# Design review: a minibinder against RecX

The target is the regulatory protein RecX from Magnetococcus.

Target sequence: MTEIELYEQALRWLGRREYGEMELRNRLRTLPEVSLELVNKVVERLLAMDYLSDVRFAEALVRDRTRRGQGSLRIRHELQQKGVPALIIESSLAELAPNDTAQENAHRALVKRFGPTPPEDLKARKKRHDFLTRRGFDGQTIRMVLEALG

Starting binder: RRRFPRSRFRGMTPKEEAEAEARLERIYDHLLEIEMRRLAERKGLDEVTEEEEAALRAEVERQFDQ

The predicted pose of the binder on its target:
């Protein structure tokens, strides 16, 4: 596989969505007859053109996962697994999922799953707590949201 | 012109959306240029006239829509 062929394939993928640098490097390595040197050349070019950005990737993922009702703990873990640097992860979460936004997102997820009616007893309250925990909301957010229900 | 669906920019400010759309347009144009050159080489075209360039562009754009 030539450099221009590899570059073209990367452009096709980037045209469909944002990628993290590590994620794109890994995917390029799955193609036949692709050396580490060739991947480095293509990735460096994509970075220079600003077609590839860990910051934009992290922001896109945070926007998508919060819209889907996921909390910051799950989003952080996913970004870590994708190899996004810790400073970029925390900056993106601070910008796009600050505490008040996280509380609103957790409340919306509860209403979507359980309806608008507050929990009737401790068993129902625990069920909501466990649901938010599985969605990856942190303990402070869960406490604040459940306290607000009464 | 709306080559990219609005859902790709969901949650962005108008400024962020404009920047993202402009970047995607540059990626598309770059892909188009690469494919047009490859097609010209396959057809044995060395120096491409304006008419030949338009024909190459149209053919590659049809391939992209598939």
């Amino acid at each position: 596989m030539t450099e221009i062929e590899l570059y073209e394939q990367a452009l096709r993928w980037l045209g469909r969505r944002e990628y993290g640098e590590m994620e794109l490097r890994n995917r390029l390595r799955t193609l036949p007859e692709v050396s580490l040197e060739l991947v480095n050349k293509v990735v460096e070019r994509l970075l220079a053109m600003d077609y590839l950005s860990d910051v934009r990737f992290a922001e896109a993922l945070v926007r998508d996962r919060t819209r889907r009702g996921q909390g910051s703990l799950r989003i952080r873990h996913e970004l870590q697994q994708k190899g996004v640097p810790a400073l970029i992860i925390e900056s993106s979460l601070a910008e796009l999922a600050p505490n008040d936004t996280a509380q609103e997102n957790a409340h919306r997820a509860l209403v979507k799953r359980f309806g608008p009616t507050p929990p009737e007893d401790l068993k129902a309250r625990k069920k909501r707590h466990d649901f938010l925990t599985r969605r990856g909301f942190d303990g402070q957010t869960i406490r604040m949201v459940l306290e607000a229900l009464g | 012109r709306r080559r990219f669906p609005r859902s790709r920019f969901r949650g962005m400010t108008p400024k962020e959306e404009a920047e993202a759309e402009a970047r995607l347009e540059r990626i598309y144009d770059h892909l188009l240029e690469i494919e047009m050159r490859r097609l010209a080489e396959r057809k044995g075209l060395d120096e491409v006239t304006e008419e030949e360039e338009a024909a190459l562009r149209a053919e590659v754009e049809r391939q992209f829509d598939q």

All structures and binding changes here are computational predictions, not measurements.

## Round 1: p.Met12Gln + p.Leu31Lys

The binder's loop residue Met12 grazes target Arg63, while Leu31, in helix 1, rests against target Glu8, Leu11 and Arg12. Predicted binding is sharply reduced, and the starting design remains the baseline. The variant cannot be placed reliably. Burying a charge beside target Leu11 and Arg12 is a plausible cause, though Gln12 may contribute.

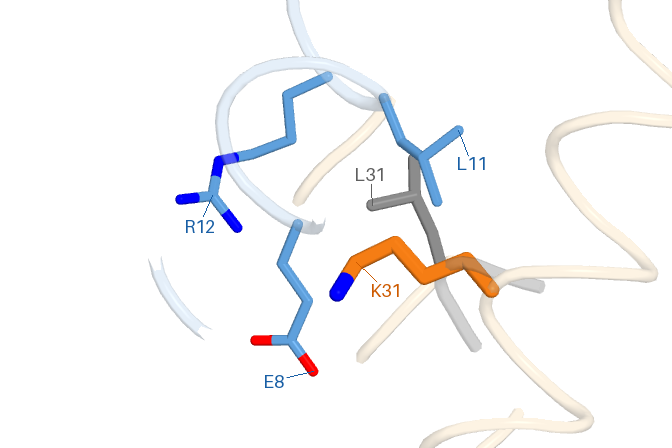
Binder p.Leu31Lys, old side chain gray and new orange, with target Glu8, Leu11 and Arg12 in blue. Throughout, dashed lines are the polar contacts of just the one model drawn; the text counts only contacts that most of the models share.

## Round 2: p.Ile27Leu + p.Phe64Leu

Ile27 in binder helix 1 contacts target Leu11, Leu14 and Tyr51; Phe64 in helix 2 brushes target Arg12. Predicted binding is essentially unchanged, so the baseline stays. Each leucine keeps its predecessor's partners, suggesting that these positions tolerate some change in hydrophobic shape.

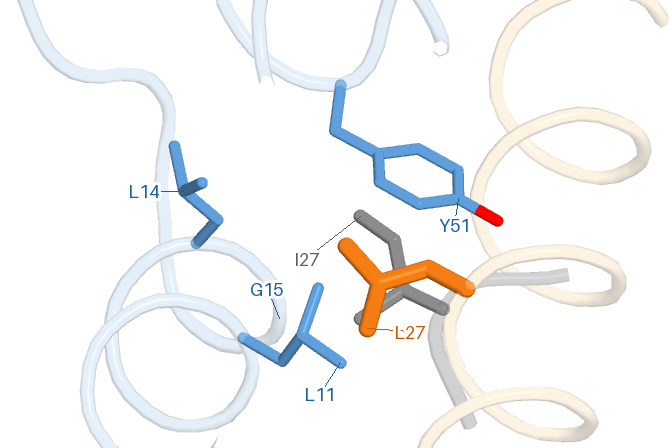
Binder p.Ile27Leu with target Leu11, Leu14 and Tyr51.

## Round 3: p.His30Asp + p.Arg38Lys

In binder helix 1, His30 hydrogen-bonds to target Tyr7 and Tyr51 and lies against Tyr7 and Leu11. Binder Arg38 forms a salt bridge with target Glu8. Computed binding goes up, and both substitutions enter the baseline.

Asp30 confines itself to packing and hydrogen bonding with target Tyr51, and Lys38 preserves the bridge. Binder Arg26 gains a hydrogen bond to the target's Met49 backbone, and binder Gln63 bonds to target Arg12 and Arg16. Smaller side chains may let the binder settle differently, but neither substitution can be credited alone.

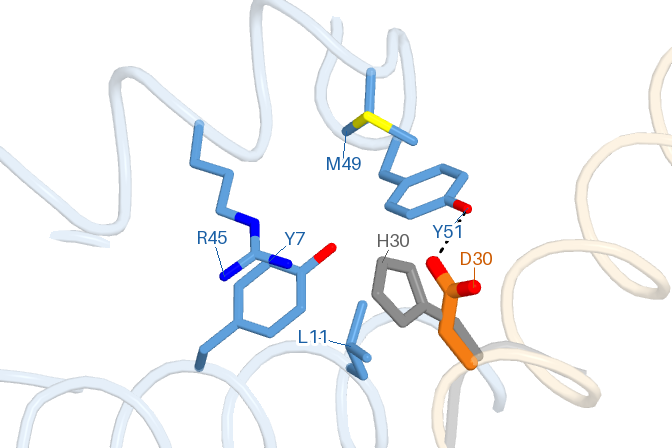
Binder p.His30Asp with target Tyr7, Leu11 and Tyr51.

## Round 4: p.Arg8Lys + p.Gln63Ala

The binder's loop residue Arg8 hydrogen-bonds to the target backbone at Gly15 and Arg16 and leans on Arg16. Binder Gln63, in helix 2, bonds to target Arg12 and Arg16. Predicted binding is improved, making this the baseline. Lys8 retains the backbone bonds, while Ala63 hardly reaches the target. These diminished contacts do not explain the gain.

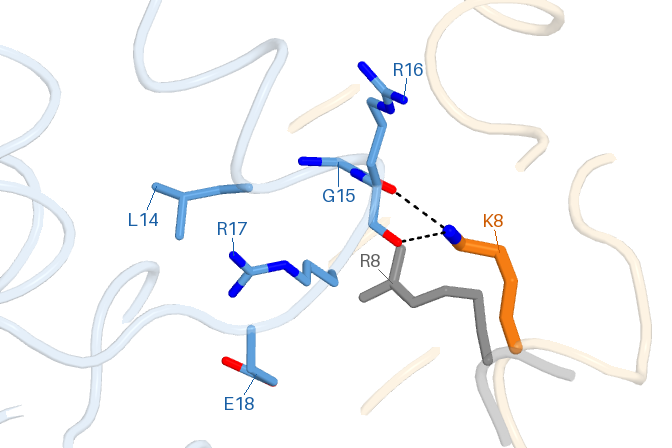
Binder p.Arg8Lys with target Gly15 and Arg16.

## Round 5: p.Arg26Gln + p.Phe64His

Arg26 in binder helix 1 bonds to the target's Met49 backbone and engages Tyr51; binder Phe64 now covers target Gly15. The modelled interaction gets weaker, and the pair is dropped. Gln26 still touches target Tyr51 but loses the hydrogen bonds, and His64 finds no lasting partner. Either loss could be responsible.

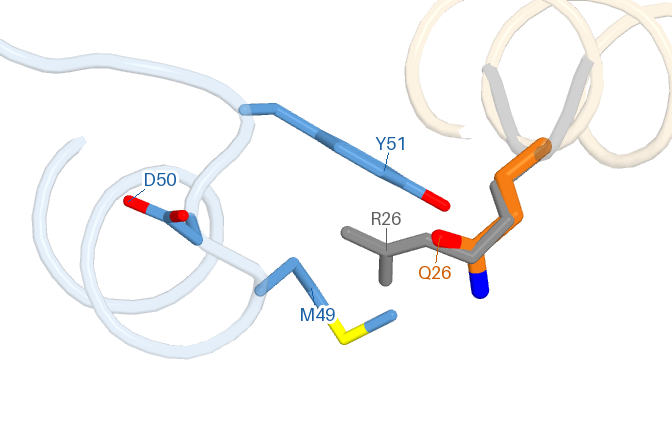
Binder p.Arg26Gln with target Met49 and Tyr51.

## Round 6: p.Asp30Leu + p.Lys38Arg

Binder Asp30 hydrogen-bonds to target Tyr51, and binder Lys38 pairs with target Glu8. The variant is inferior by the score and is set aside. Leu30 packs against target Tyr7 and Leu11 instead, while Arg38 bridges target Glu5 and Glu8. The added contacts apparently fail to compensate, perhaps for the lost Tyr51 bond.

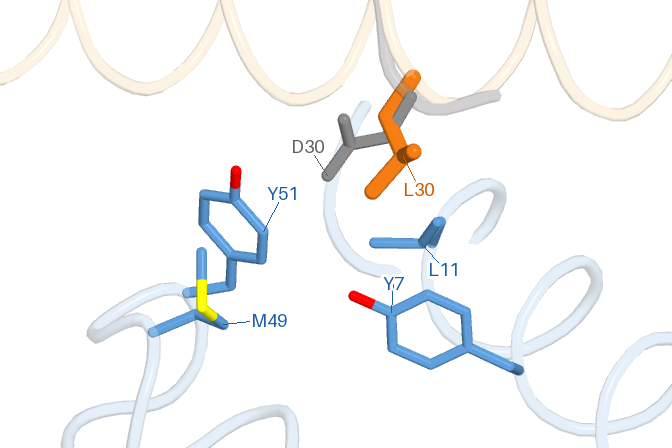
Binder p.Asp30Leu with target Tyr7, Leu11 and Tyr51.

## Round 7: p.Glu35Arg + p.Gln66Glu

Glu35 in binder helix 1 pairs with target Arg12 close to the like-charged Glu8; the binder's terminal Gln66 rests on target Arg16. Computed binding holds about level, and the baseline stands. Arg35 pairs with target Glu8 but sits near Arg12, probably exchanging one mix of attraction and repulsion for another. Glu66 adds a backbone hydrogen bond to target Arg16.

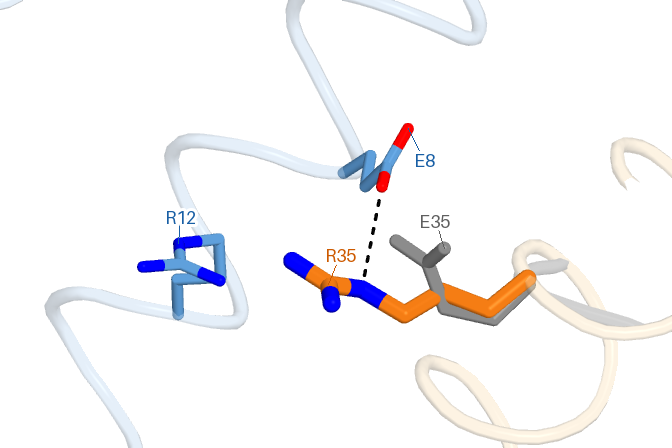
Binder p.Glu35Arg with target Glu8 and Arg12.

## Round 8: p.Arg10Met + p.Glu35Ser

The binder's loop residue Arg10 lies against target Arg67 despite their like charges, and binder Glu35 bridges to target Arg12. Predicted binding is about the same; neither substitution is kept. Met10 maintains the packing without the charge, and Ser35 nearly loses contact. Either these charges matter little or the effects cancel.

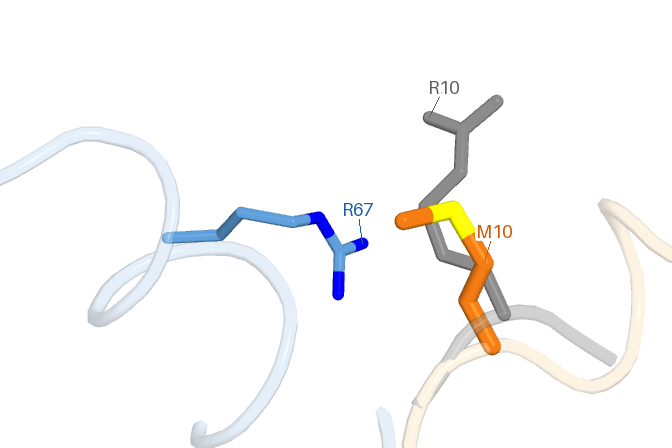
Binder p.Arg10Met with target Arg67.

## Round 9: p.Leu31Ile + p.Gln66Glu

Binder Leu31 sits among target Glu8, Leu11 and Arg12, and binder Gln66 touches target Arg16. The modelled interaction is comparable, leaving the baseline in place. Ile31 keeps the same neighbours, while Glu66 only skims target Arg16. Alongside round 1, this suggests that position 31 needs hydrophobic character more than an exact shape.

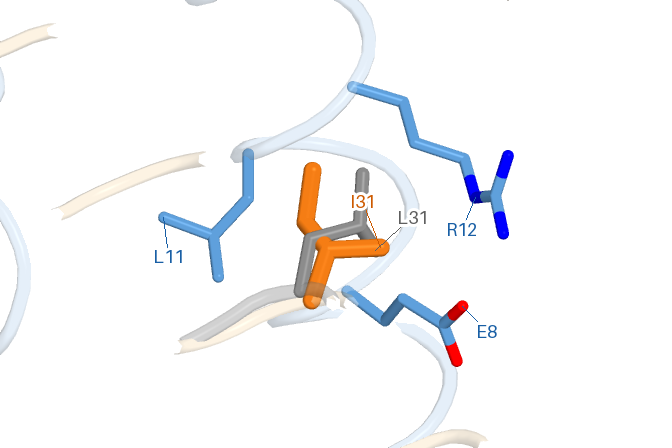
Binder p.Leu31Ile with target Glu8, Leu11 and Arg12.

## Round 10: p.Lys8Tyr + p.Lys38Asn

Binder Lys8 bonds to the target backbone at Gly15 and Arg16, and binder Lys38 pairs with target Glu8. Computed binding goes down, so both lysines stay. Tyr8 lies along target Arg16, Arg17 and Glu18, hydrogen-bonding to the last, while the short, neutral Asn38 scarcely reaches target Glu8. Losing the backbone bonds, the salt bridge or both is the likely cost.

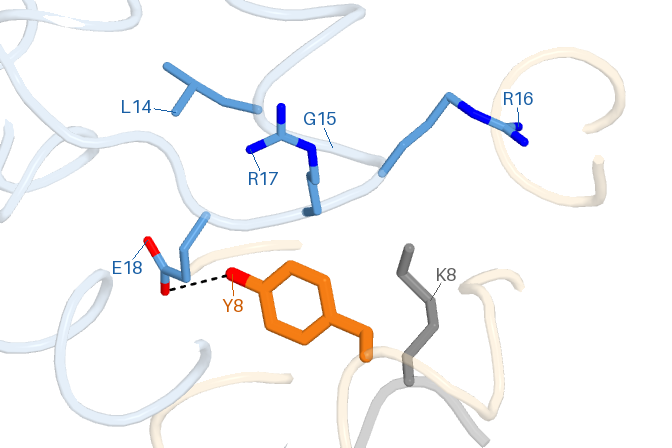
Binder p.Lys8Tyr with target Arg16, Arg17 and Glu18.

## Round 11: p.Gly11Asp + p.Gln66Asp

The binder's loop residue Gly11 grazes target Arg63, and binder Gln66 rests on target Arg16. Predicted binding is reduced, and the baseline holds. Asp11 engages target Arg63 and forms a salt bridge with Arg67, but Asp66 disengages and binder Phe64 leaves target Gly15. Losses near the binder's C-terminus may outweigh the loop's gains.

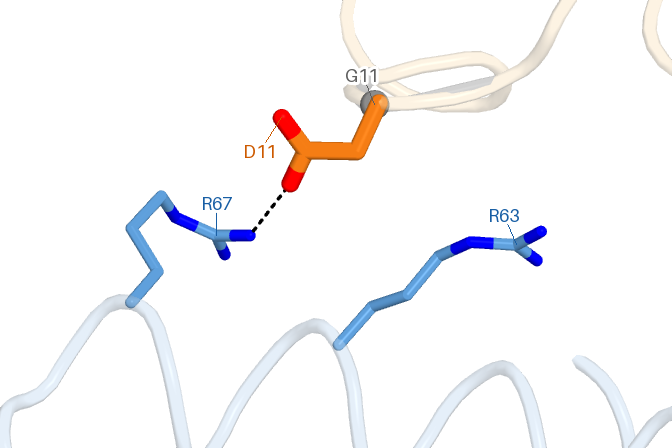
Binder p.Gly11Asp with target Arg63 and Arg67.

## Round 12: p.Arg23Glu + p.Asp30Glu

Arg23 in binder helix 1 pairs with target Glu18 and lies against Tyr51 and Arg56; binder Asp30 bonds to target Tyr51. The variant is far inferior by the score and is discarded. No dependable binding arrangement emerges. Glu23 plausibly repels target Glu18, although the longer acid at position 30 could also interfere.

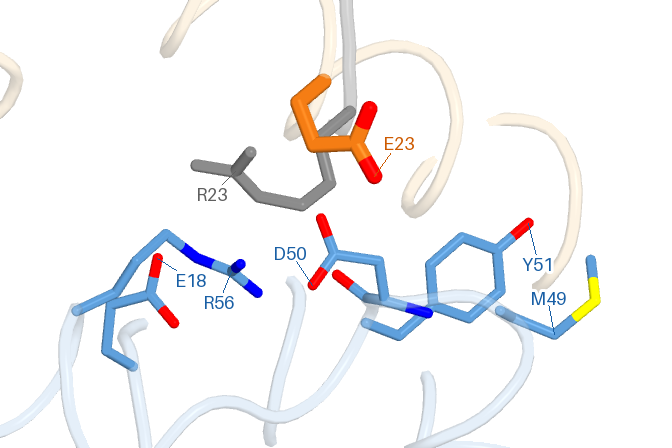
Binder p.Arg23Glu, overlaid on the baseline pose, with target Glu18, Tyr51 and Arg56.

## Round 13: p.Leu24Ile + p.Arg26Trp

Leu24 in binder helix 1 covers target Gly15, and binder Arg26 bonds to target Met49 and Tyr51. The modelled interaction gets much weaker, and neither change is retained. Ile24 largely withdraws from target Gly15. Trp26 keeps the target Tyr51 contacts but loses the Met49 bond, and binder Asp30 stops packing against Tyr51. Gln26 lost the same bond, suggesting that it matters, though neither round isolates it.

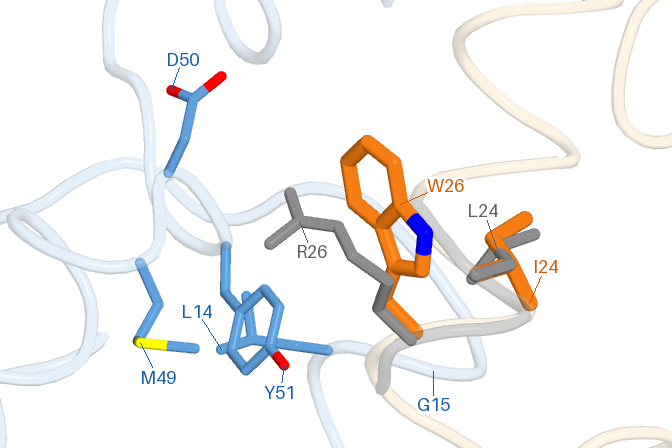
Binder p.Leu24Ile + p.Arg26Trp with target Gly15, Met49 and Tyr51.

## Round 14: p.Met12Ala + p.Ala63Leu

Binder Met12 now rests on target Arg63, while binder Ala63 brushes target Arg12 and Arg16. Computed binding goes down, so the baseline is kept. Ala12 hardly reaches its partner, and Leu63 makes no persistent contact. Binder Lys8 also loses its bond to target Arg16, and binder Phe64 leaves target Gly15, so the cost may be spread across several sites.

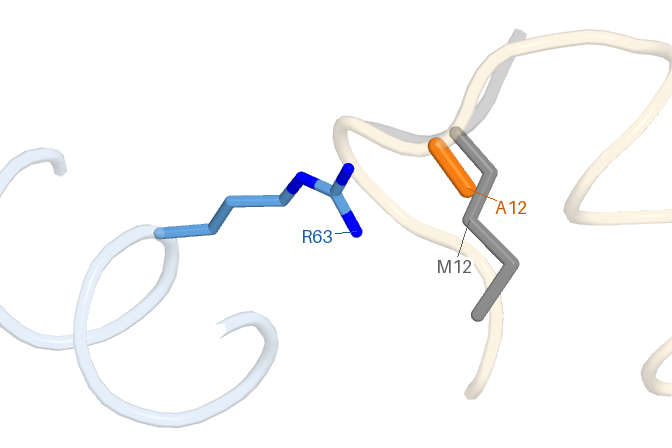
Binder p.Met12Ala with target Arg63.

## Round 15: p.Lys8Arg + p.Asp30His

These substitutions restore starting residues where binder Lys8 bonds to target Gly15 and Arg16, and binder Asp30 to target Tyr51. Predicted binding is reduced, and the reversions are dropped. The hydrogen bonds survive, with Arg8 also touching target Arg16 and His30 touching target Leu11, but binder Phe64 leaves target Gly15. The smaller residues may seat the binder better, consistent with rounds 3 and 4.

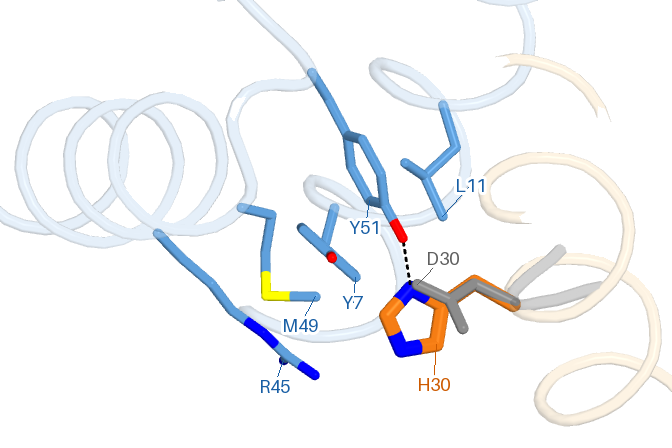
Binder p.Asp30His with target Leu11 and Tyr51.

## Round 16: p.Arg10Glu + p.Ala63Asn

Binder Arg10 lies against target Arg67, and binder Ala63 skims target Arg12 and Arg16. By the score this pair is inferior, and it is not adopted. Glu10 touches target Arg67 without forming a salt bridge, and Asn63 has no stable partner. Binder Phe64 again leaves target Gly15, which may contribute.

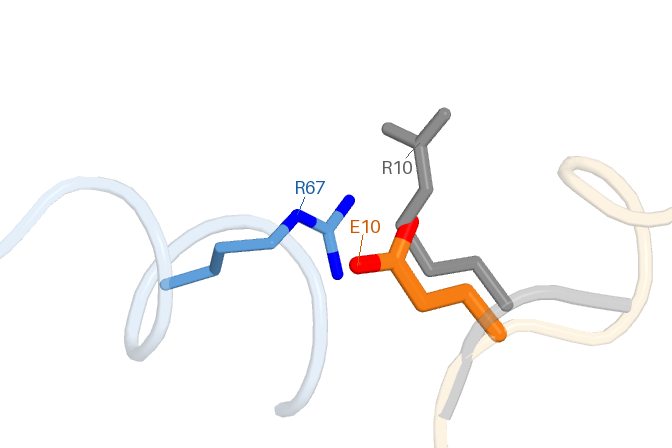
Binder p.Arg10Glu with target Arg67.

## Round 17: p.Arg23Gln + p.Lys38Glu

Binder Arg23 and Lys38 form salt bridges with target Glu18 and Glu8, respectively. Computed binding goes down steeply, and the baseline stands. The variant's position on the target is uncertain. Neutralizing one positive charge and reversing the other probably removes the attraction to these glutamates.

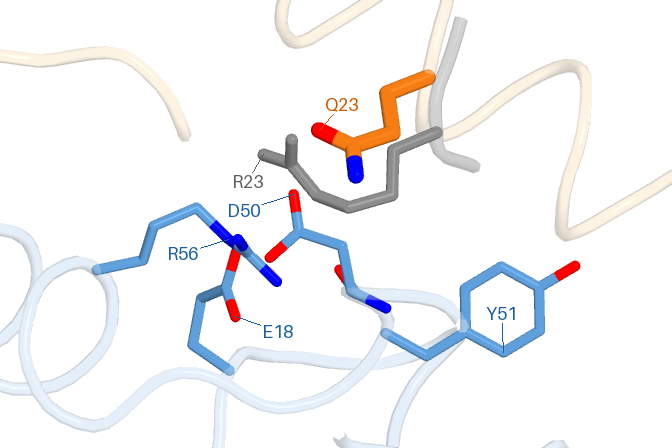
Binder p.Arg23Gln, overlaid on the baseline pose, with target Glu18, Tyr51 and Arg56.

## The resulting design and what RecX favors

The best design comes from round 4 and carries p.Arg8Lys + p.His30Asp + p.Arg38Lys + p.Gln63Ala. Its predicted binding is improved over the start, and its interface is modelled with confidence.

Final binder: RRRFPRSKFRGMTPKEEAEAEARLERIYDDLLEIEMRKLAERKGLDEVTEEEEAALRAEVERAFDQ

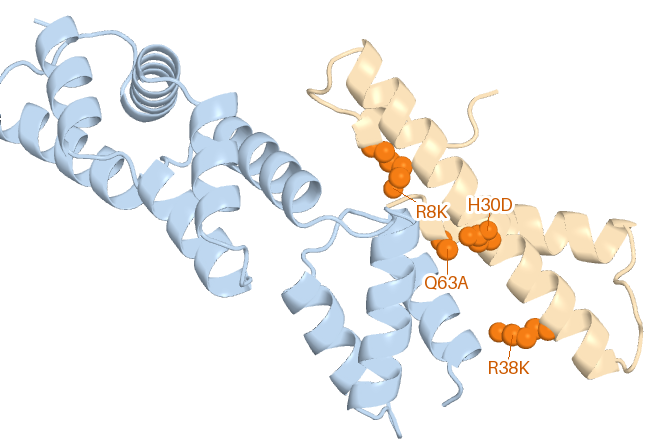
The final complex, with RecX pale blue, the binder pale orange and substituted side chains as orange spheres.

Because substitutions come in pairs, preferences at single positions are inferences. The predictions favor an aliphatic face on binder helix 1: Leu24 over target Gly15, isoleucine or leucine at positions 27 and 31 around target Leu11, and the untested Ile34 against target Ile4, Tyr7 and Glu8.

Around that face, they favor positive binder residues, with Arg23 facing target Glu18, Lys38 facing target Glu8, and Lys8 and Arg26 donating hydrogen bonds to the target backbone. They also favor a compact Asp30 at target Tyr51, a small residue at binder position 63, and Phe64 over target Gly15. Binder position 35 appears permissive.

The changes to avoid are those accompanying the largest predicted losses: lysine at binder position 31, removal of the positive charge at 23, an acid at 38, and Ile24 with Trp26. Extra contacts with target Arg63 and Arg67 do not ensure stronger predicted binding.